# Minibinder variants against 8-oxo-dGTP diphosphatase

The target is 8-oxo-dGTP diphosphatase from Negativicoccus succinicivorans.

Target sequence: MQRKQPRQRTMGMSVKAIIWHRGRILILQKNDRPGRHPWEFPGGGLEFGEDFAAALRREVREETGLAVEILGPVGLWNFRRHLGRPLTGVMFICRADTEEVTLSFEHLAYRWVRPEELAEYPLHASLRKALAQIRPAQLAQAAKLAQQLVGENK

Starting minibinder sequence: MTLEELKEVLAELGKKNNFKDKLEALGEQKNLTKEERKEAYKILGKIIVDSAFKAMTQAKKHPAYAEALKKILRKQFLKQLEKGFKKEE

The two are predicted to dock like this:
Amino acid sequence: MQRKQPRQRTMGMSVKAIIWHRGRILILQKNDRPGRHPWEFPGGGLEFGEDFAAALRREVREETGLAVEILGPVGLWNFRRHLGRPLTGVMFICRADTEEVTLSFEHLAYRWVRPEELAEYPLHASLRKALAQIRPAQLAQAAKLAQQLVGENK
Amino acid sequence: MTLEELKEVLAELGKKNNFKDKLEALGEQKNLTKEERKEAYKILGKIIVDSAFKAMTQAKKHPAYAEALKKILRKQFLKQLEKGFKKEE
Repeated sequence: MQRKQPRQRTMGMSVKAIIWHRGRILILQKNDRPGRHPWEFPGGGLEFGEDFAAALRREVREETGLAVEILGPVGLWNFRRHLGRPLTGVMFICRADTEEVTLSFEHLAYRWVRPEELAEYPLHASLRKALAQIRPAQLAQAAKLAQQLVGENK
Repeated sequence: MTLEELKEVLAELGKKNNFKDKLEALGEQKNLTKEERKEAYKILGKIIVDSAFKAMTQAKKHPAYAEALKKILRKQFLKQLEKGFKKEE
């Protein structure tokens, strides 16, 4: 007997990590069946008692094995409607010191891509909707500002 | 409803990290004027954005940058709420 399905992923807040390493961001290919195995950013929902940092580091470590420096939030989004229940997420720009990824069973593959290359991948619908809430210029500007914070200390 | 009363309502809901419940509870307030509802969503947006910036590992080194980005994200949050998130229509 399989299991009770999560109630629709409309409970609470979620986090997503846009992880930078040497000018590229990390995307993961979802291991779903019988889907087309769409690509997404690492992340997931907050558990009780977690703040954003704890949830983000936990999800990233579970899904990729990476430790990250959280450079800052870059966007908020609400799914318009999902059975009348909004879902709110926060996307964070992060930096990893290594590109070595150890996937969990939840993902089939990973890629380090330049942001302009994202259009070449079949993105998960939730990621596509989240990116539509953030204009590309705003994302690039936020990433540049976060990079200046890190670069100032090199 | 006064700003302080609103802060107390949001604080009572704030022990959970489930901001969805806060949004739903706010949408169920029947006696808020349109202006009071908008102000309540601004306060909630500030709480969410401030919590997200506490995750930033180097925010204290660059406070002016952090404040500028906070202002941008709060404006984005308010715009998304005004587009109908406050009503389940």

All structures and binding effects described here are computed predictions, not measurements.

1. The starting binder is the first reference, and p.Phe85Tyr adds a hydroxyl to a ring in its fourth helix. This reference has no reliable placement on the target, so the contacts of all its residues are unknown. The mutation is predicted to be neutral for binding and is not kept. Tyr85 rests against target Arg80, with no evident benefit.

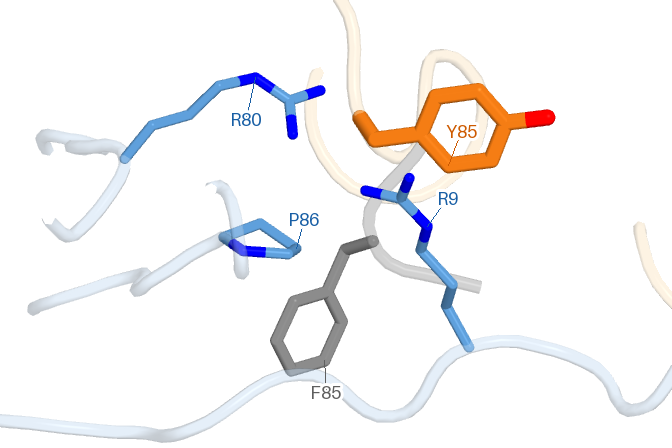
Binder mutation p.Phe85Tyr, with the old side chain (gray) overlaid on the new pose, the new side chain in orange, and target Arg9, Arg80 and Pro86 in blue. The close-ups each come from a single predicted structure, whose polar contacts are dashed; the text goes by what most predictions agree on, which may be fewer bonds.

2. In helix 3, p.Ala52Val replaces a methyl group with a branched side chain. The variant is predicted to underperform the reference and is dropped. Its placement is also uncertain, so contacts offer no explanation, though valine's bulk or weaker helix preference could matter.

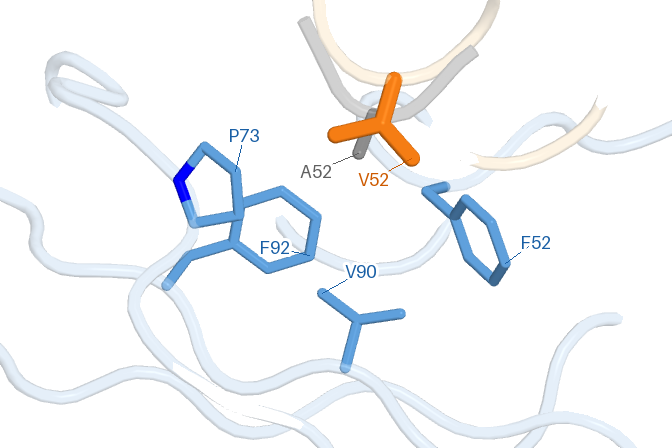
The p.Ala52Val site with target Phe52, Pro73, Val90 and Phe92.

3. At the binder's C-terminus, p.Glu89Asp shortens an acidic side chain. The variant is expected to bind about as tightly as the reference, which stays. No dependable pose emerges, and keeping the charge at a chain end plausibly changes little.

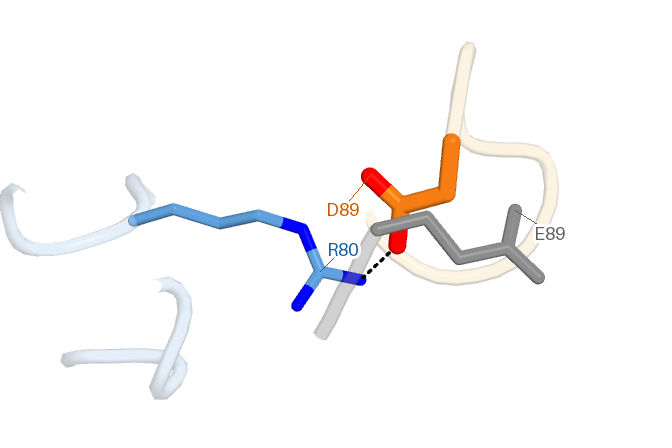
Overlay of the old and new binders at p.Glu89Asp, with target Arg80.

4. Helix 4 is altered by p.Gln80Trp, exchanging an amide for a large aromatic group. The binder's modelled grip stays about as it was, and the mutation is left out. Trp80 lies against target Leu76, Trp77 and Asn78, but these contacts appear insufficient to help.

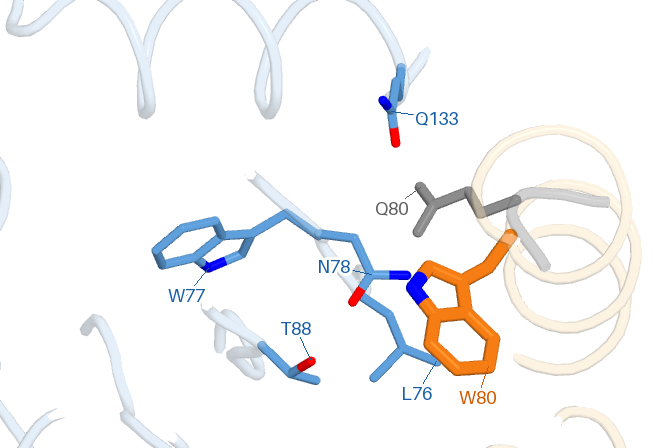
The p.Gln80Trp site with target Leu76, Trp77, Asn78, Thr88 and Gln133.

5. This variant combines p.Ile48Arg in helix 3 with p.Tyr65Leu in helix 4. The computed verdict is that the pair destabilizes binding, and both are dropped. Neither new residue can be placed reliably. Putting a charge at a hydrophobic position may be costly, but the two effects cannot be separated.

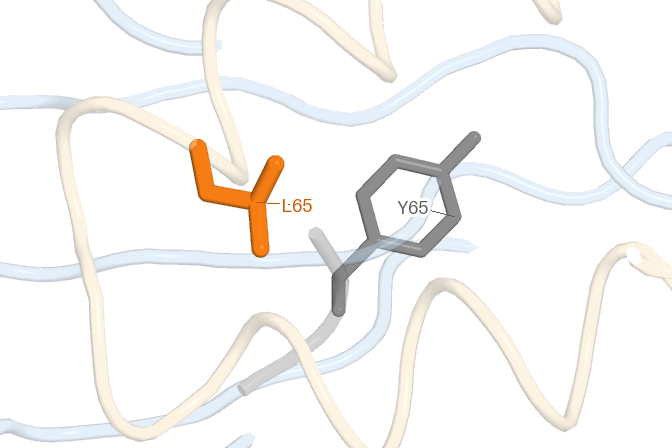
Overlay at p.Tyr65Leu, with no target residue near enough to draw.

6. In the loop after helix 3, p.Met56Ala trims a long nonpolar side chain. Applied to this binder, it is predicted to be neutral, and methionine stays. The pose remains unresolved, leaving no contacts to interpret.

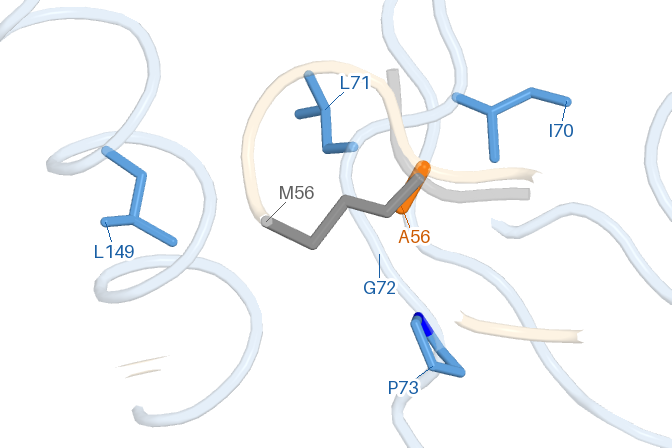
The p.Met56Ala site with target Ile70, Leu71, Gly72, Pro73 and Leu149.

7. The mutation p.Ala52Leu puts a larger aliphatic side chain in helix 3. In the predictions it falls behind the reference and is dropped, again without a trustworthy pose. Leucine suits helices well, so size is a likelier common reason than helix preference for the losses with both valine and leucine.

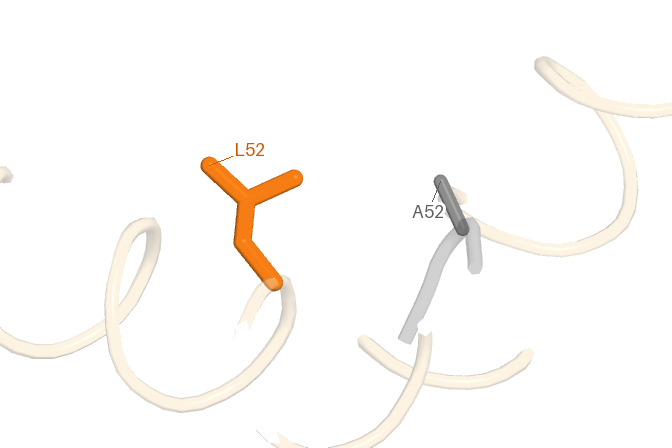
Overlay at p.Ala52Leu, with no target residue near enough to draw.

8. Two prolines enter together, p.Phe19Pro at the start of helix 2 and p.Thr57Pro in the loop after helix 3. The variant is expected to bind more tightly and becomes the reference. It has a defined pose, in which Pro19 sits against target Phe52 and Pro57 grazes target Ile70. Proline restricts the backbone and may steady the binder's shape, though neither mutation can be credited alone.

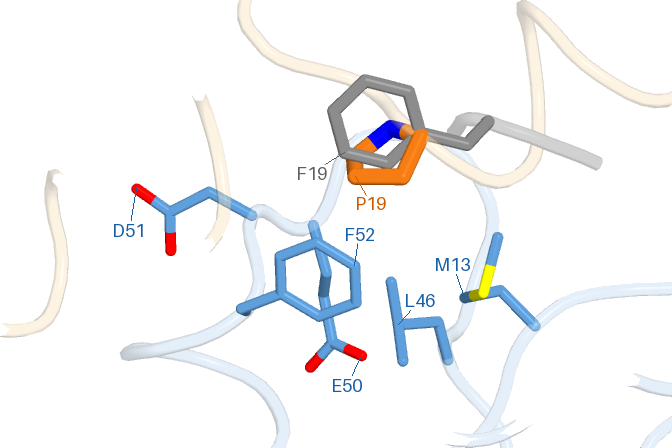
Overlay at p.Phe19Pro, with target Met13, Leu46, Glu50, Asp51 and Phe52.

9. Helix 3 is altered by p.Phe53Ile, where the phenylalanine presses on target Pro73. The modelled grip tightens, and this variant becomes the reference. Ile53 keeps that contact. Elsewhere, binder Leu23, Gln58 and Gln80 gain packing with target Met11, Val150 and Asn78, respectively, while Gln58 loses a hydrogen bond to target Glu69. The smaller hydrophobic side chain may let the surrounding surfaces settle together.

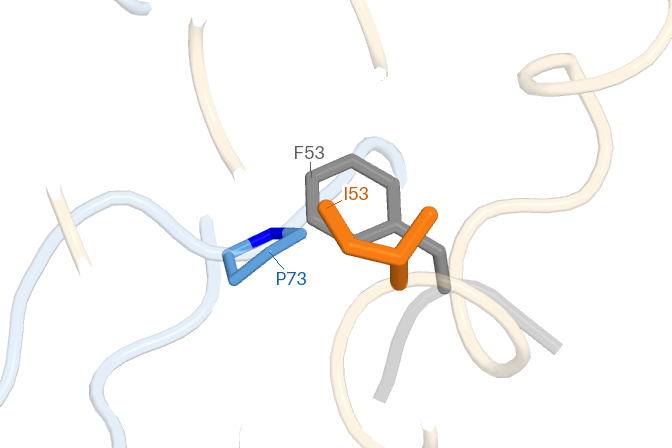
The p.Phe53Ile site with target Pro73.

10. Near the end of helix 4, p.Lys87Arg replaces a lysine that just reaches target Arg80. The computed verdict is neutral for binding, so lysine stays. Arg87 only brushes target Phe79, suggesting that either basic side chain is peripheral.

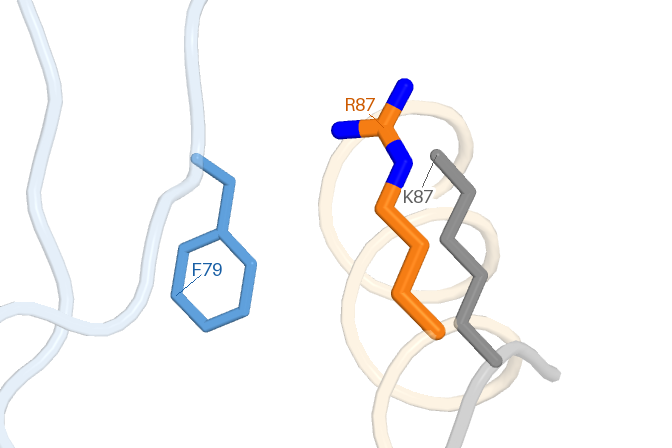
Overlay at p.Lys87Arg, with target Phe79.

11. This variant pairs p.Leu23Lys in helix 2 with p.Leu69Met in helix 4. Leu23 lies against target Met11 and Met13, and Leu69 against target Pro73. The pair is predicted to be strongly detrimental to binding and is dropped. The binder can no longer be placed reliably. A charge beside the target's methionines is a plausible cause, but disturbed packing at target Pro73 could also contribute.

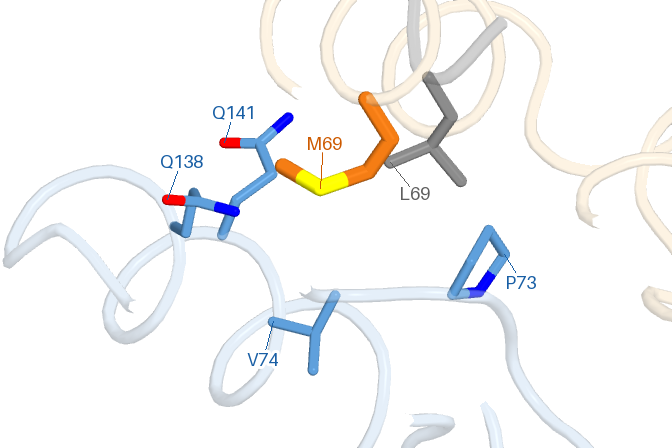
The p.Leu69Met site with target Pro73, Val74, Gln138 and Gln141.

12. In helix 2, p.Pro19Tyr replaces a proline that contacts target Met13, Leu46 and Phe52. The variant roughly matches the reference in predicted binding, and proline stays. Tyr19 still meets target Met13 and Leu46, so proline's backbone restraint seems dispensable here.

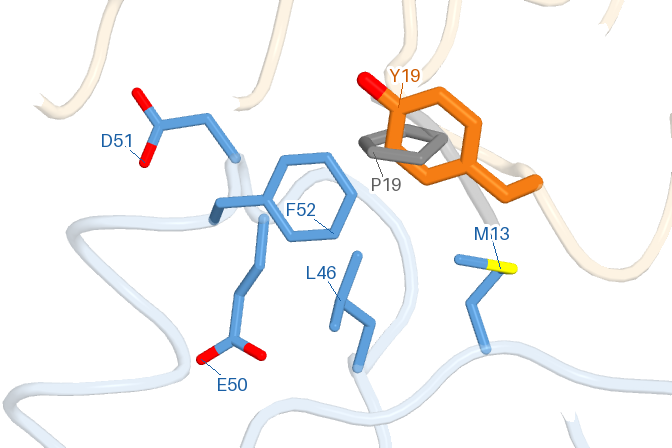
The p.Pro19Tyr site with target Met13, Leu46, Glu50, Asp51 and Phe52.

13. Also in helix 2, p.Lys22Ala removes a charged side chain that has no persistent contact with the target. The variant is expected to bind far more tightly and becomes the reference. Ala22 makes no lasting contact either, but the binder shifts. Its Lys20 gains packing with target Met13 and its Tyr41 with target Pro86, while its Gln80 leaves target Asn78. The effect appears indirect, perhaps because alanine stabilizes the helix or changes how it sits.

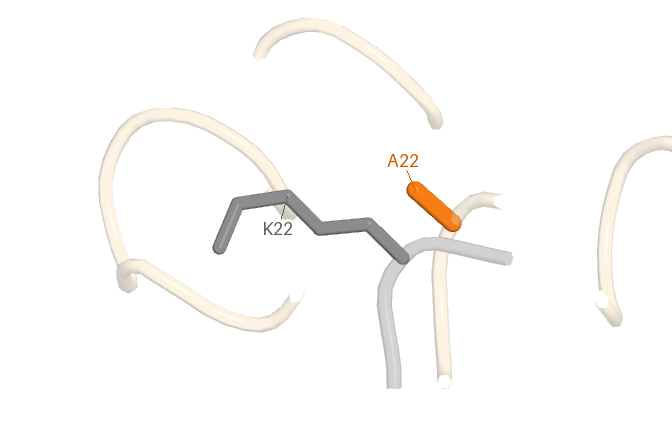
The p.Lys22Ala site, with no target residue near enough to draw.

14. The binder is altered by p.Leu23Tyr in helix 2 and p.Gln58Val in the loop after helix 3. Leu23 now rests on target Gly12 and Met13, while Gln58 skims target Glu69, Leu149 and Asn153. The modelled grip is about unchanged, and neither mutation is kept. Tyr23 retains leucine's contacts and adds target Thr88, and Val58 meets target Val150. There seems to be room for a ring at position 23.

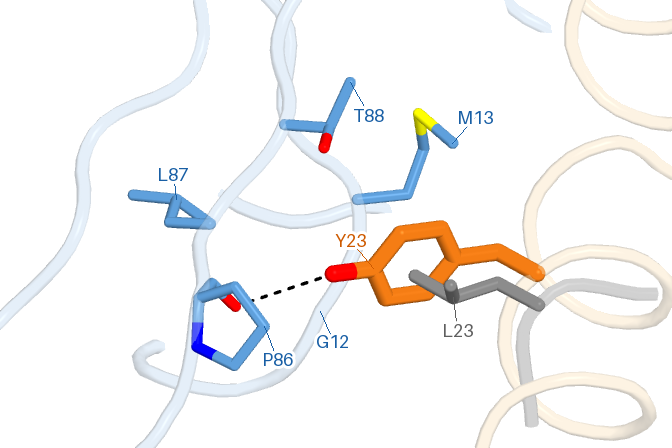
The p.Leu23Tyr site with target Gly12, Met13, Pro86, Leu87 and Thr88.

15. Helix 2 receives both p.Leu23Phe and p.Gly27Ser. In the reference, Leu23 contacts target Gly12 and Met13, and the Gly27 backbone hydrogen-bonds to target Arg85. The computed verdict is neutral, and the reference stands. Phe23 keeps leucine's contacts and adds target Pro86, whereas Ser27 only grazes target Gly84, Arg85 and Pro86. Extra packing may offset the lost hydrogen bond, or both may matter little.

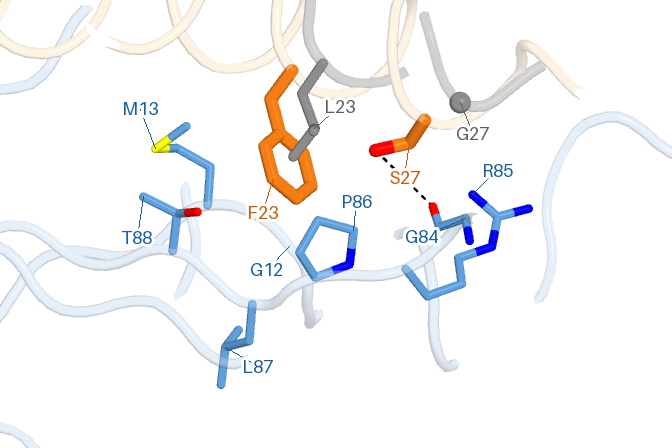
The p.Leu23Phe and p.Gly27Ser sites with target Gly12, Met13 and Gly84 through Thr88.

16. In helix 4, p.Phe77Tyr adds a hydroxyl to a ring that lies against target Leu76. The mutation is predicted to be neutral for binding and is not kept. Tyr77 makes the same contact, which probably depends on the ring that both residues share.

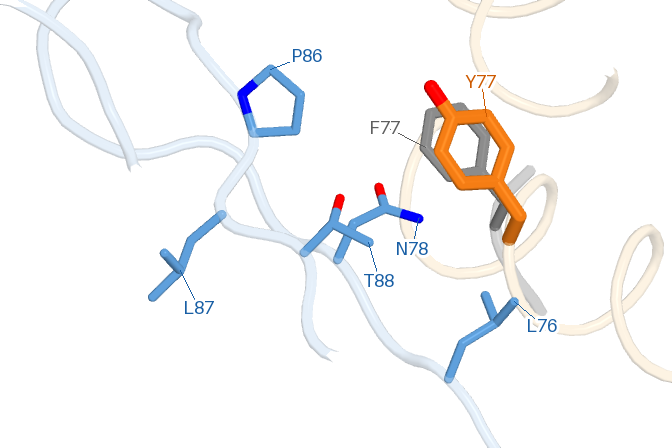
The p.Phe77Tyr site with target Leu76, Asn78, Pro86, Leu87 and Thr88.

17. This variant combines p.Leu23Val in helix 2 with p.Tyr65Gln in helix 4. Leu23 touches target Gly12 and Met13, and Tyr65 leans on target Leu145. Predicted binding is about level with the reference, which stays. Val23 preserves leucine's contacts, Gln65 only brushes target Leu145 and Gln148, and binder Gln80 gains a hydrogen bond to the backbone of target Leu76. That bond might compensate for the lighter packing at position 65.

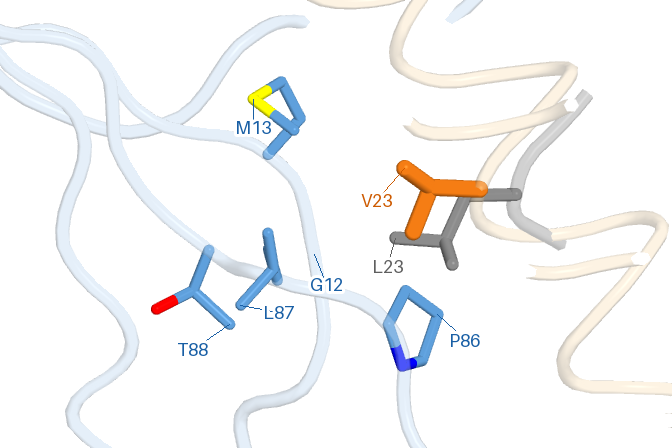
The p.Leu23Val site with target Gly12, Met13, Pro86, Leu87 and Thr88.

18. In helix 3, p.Tyr41Trp enlarges an aromatic side chain that sits against target Pro86. The variant is expected to bind about as tightly as the reference, and tyrosine stays. Trp41 contacts target Arg81 instead, apparently an even exchange.

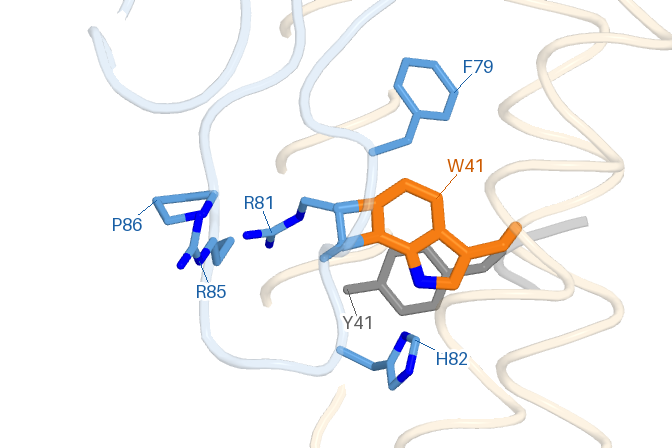
The p.Tyr41Trp site with target Phe79, Arg81, His82, Arg85 and Pro86.

The best design overall is variant 13, which carries p.Phe19Pro, p.Lys22Ala, p.Phe53Ile and p.Thr57Pro. It is predicted to bind far better than the starting binder, and its interface is modelled with confidence.

Final sequence: MTLEELKEVLAELGKKNNPKDALEALGEQKNLTKEERKEAYKILGKIIVDSAIKAMPQAKKHPAYAEALKKILRKQFLKQLEKGFKKEE

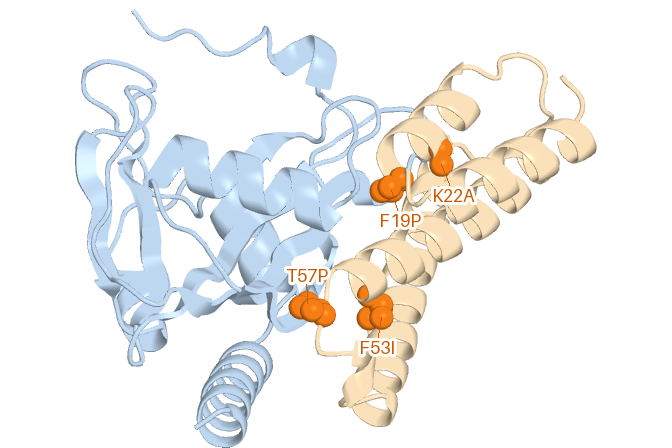
The final complex, with the target in pale blue, the binder in pale orange and the side chains that differ from the start as orange spheres.

The predictions favor a binder that covers the target's nonpolar surface around Phe52, Pro73, Leu76 and Phe92 with closely fitting hydrophobic side chains. Binder Ile48, Ser51 and Ala52 meet target Phe52, and binder Ala52 and Ala55 meet target Phe92. Binder Ala52, Ile53, Met56, Leu69 and Leu73 gather around target Pro73, with isoleucine preferred over phenylalanine at position 53. Either phenylalanine or tyrosine at binder position 77 covers target Leu76. Binder Asn17 adds a hydrogen bond to target Asp51, and binder Asp21 and Gln76 bond to the target backbone at Gly49 and Leu76, though no variant tests these polar residues.

Along binder helix 2, which runs past target Met13, the predictions strongly favor alanine over lysine at position 22, even without a direct contact. Position 23 appears to suit an uncharged side chain with a hydrophobic surface, since valine, phenylalanine and tyrosine each replace leucine in neutral double variants. Prolines at binder positions 19 and 57 are favored as a pair, although tyrosine serves about as well at 19.

The predictions argue against enlarging binder Ala52. They also suggest avoiding positive charge at binder positions 23 and 48, with the caveat that each is tested only alongside another mutation. Conservative changes near the binder's C-terminus, and tryptophan at its positions 41 or 80, bring no predicted gain.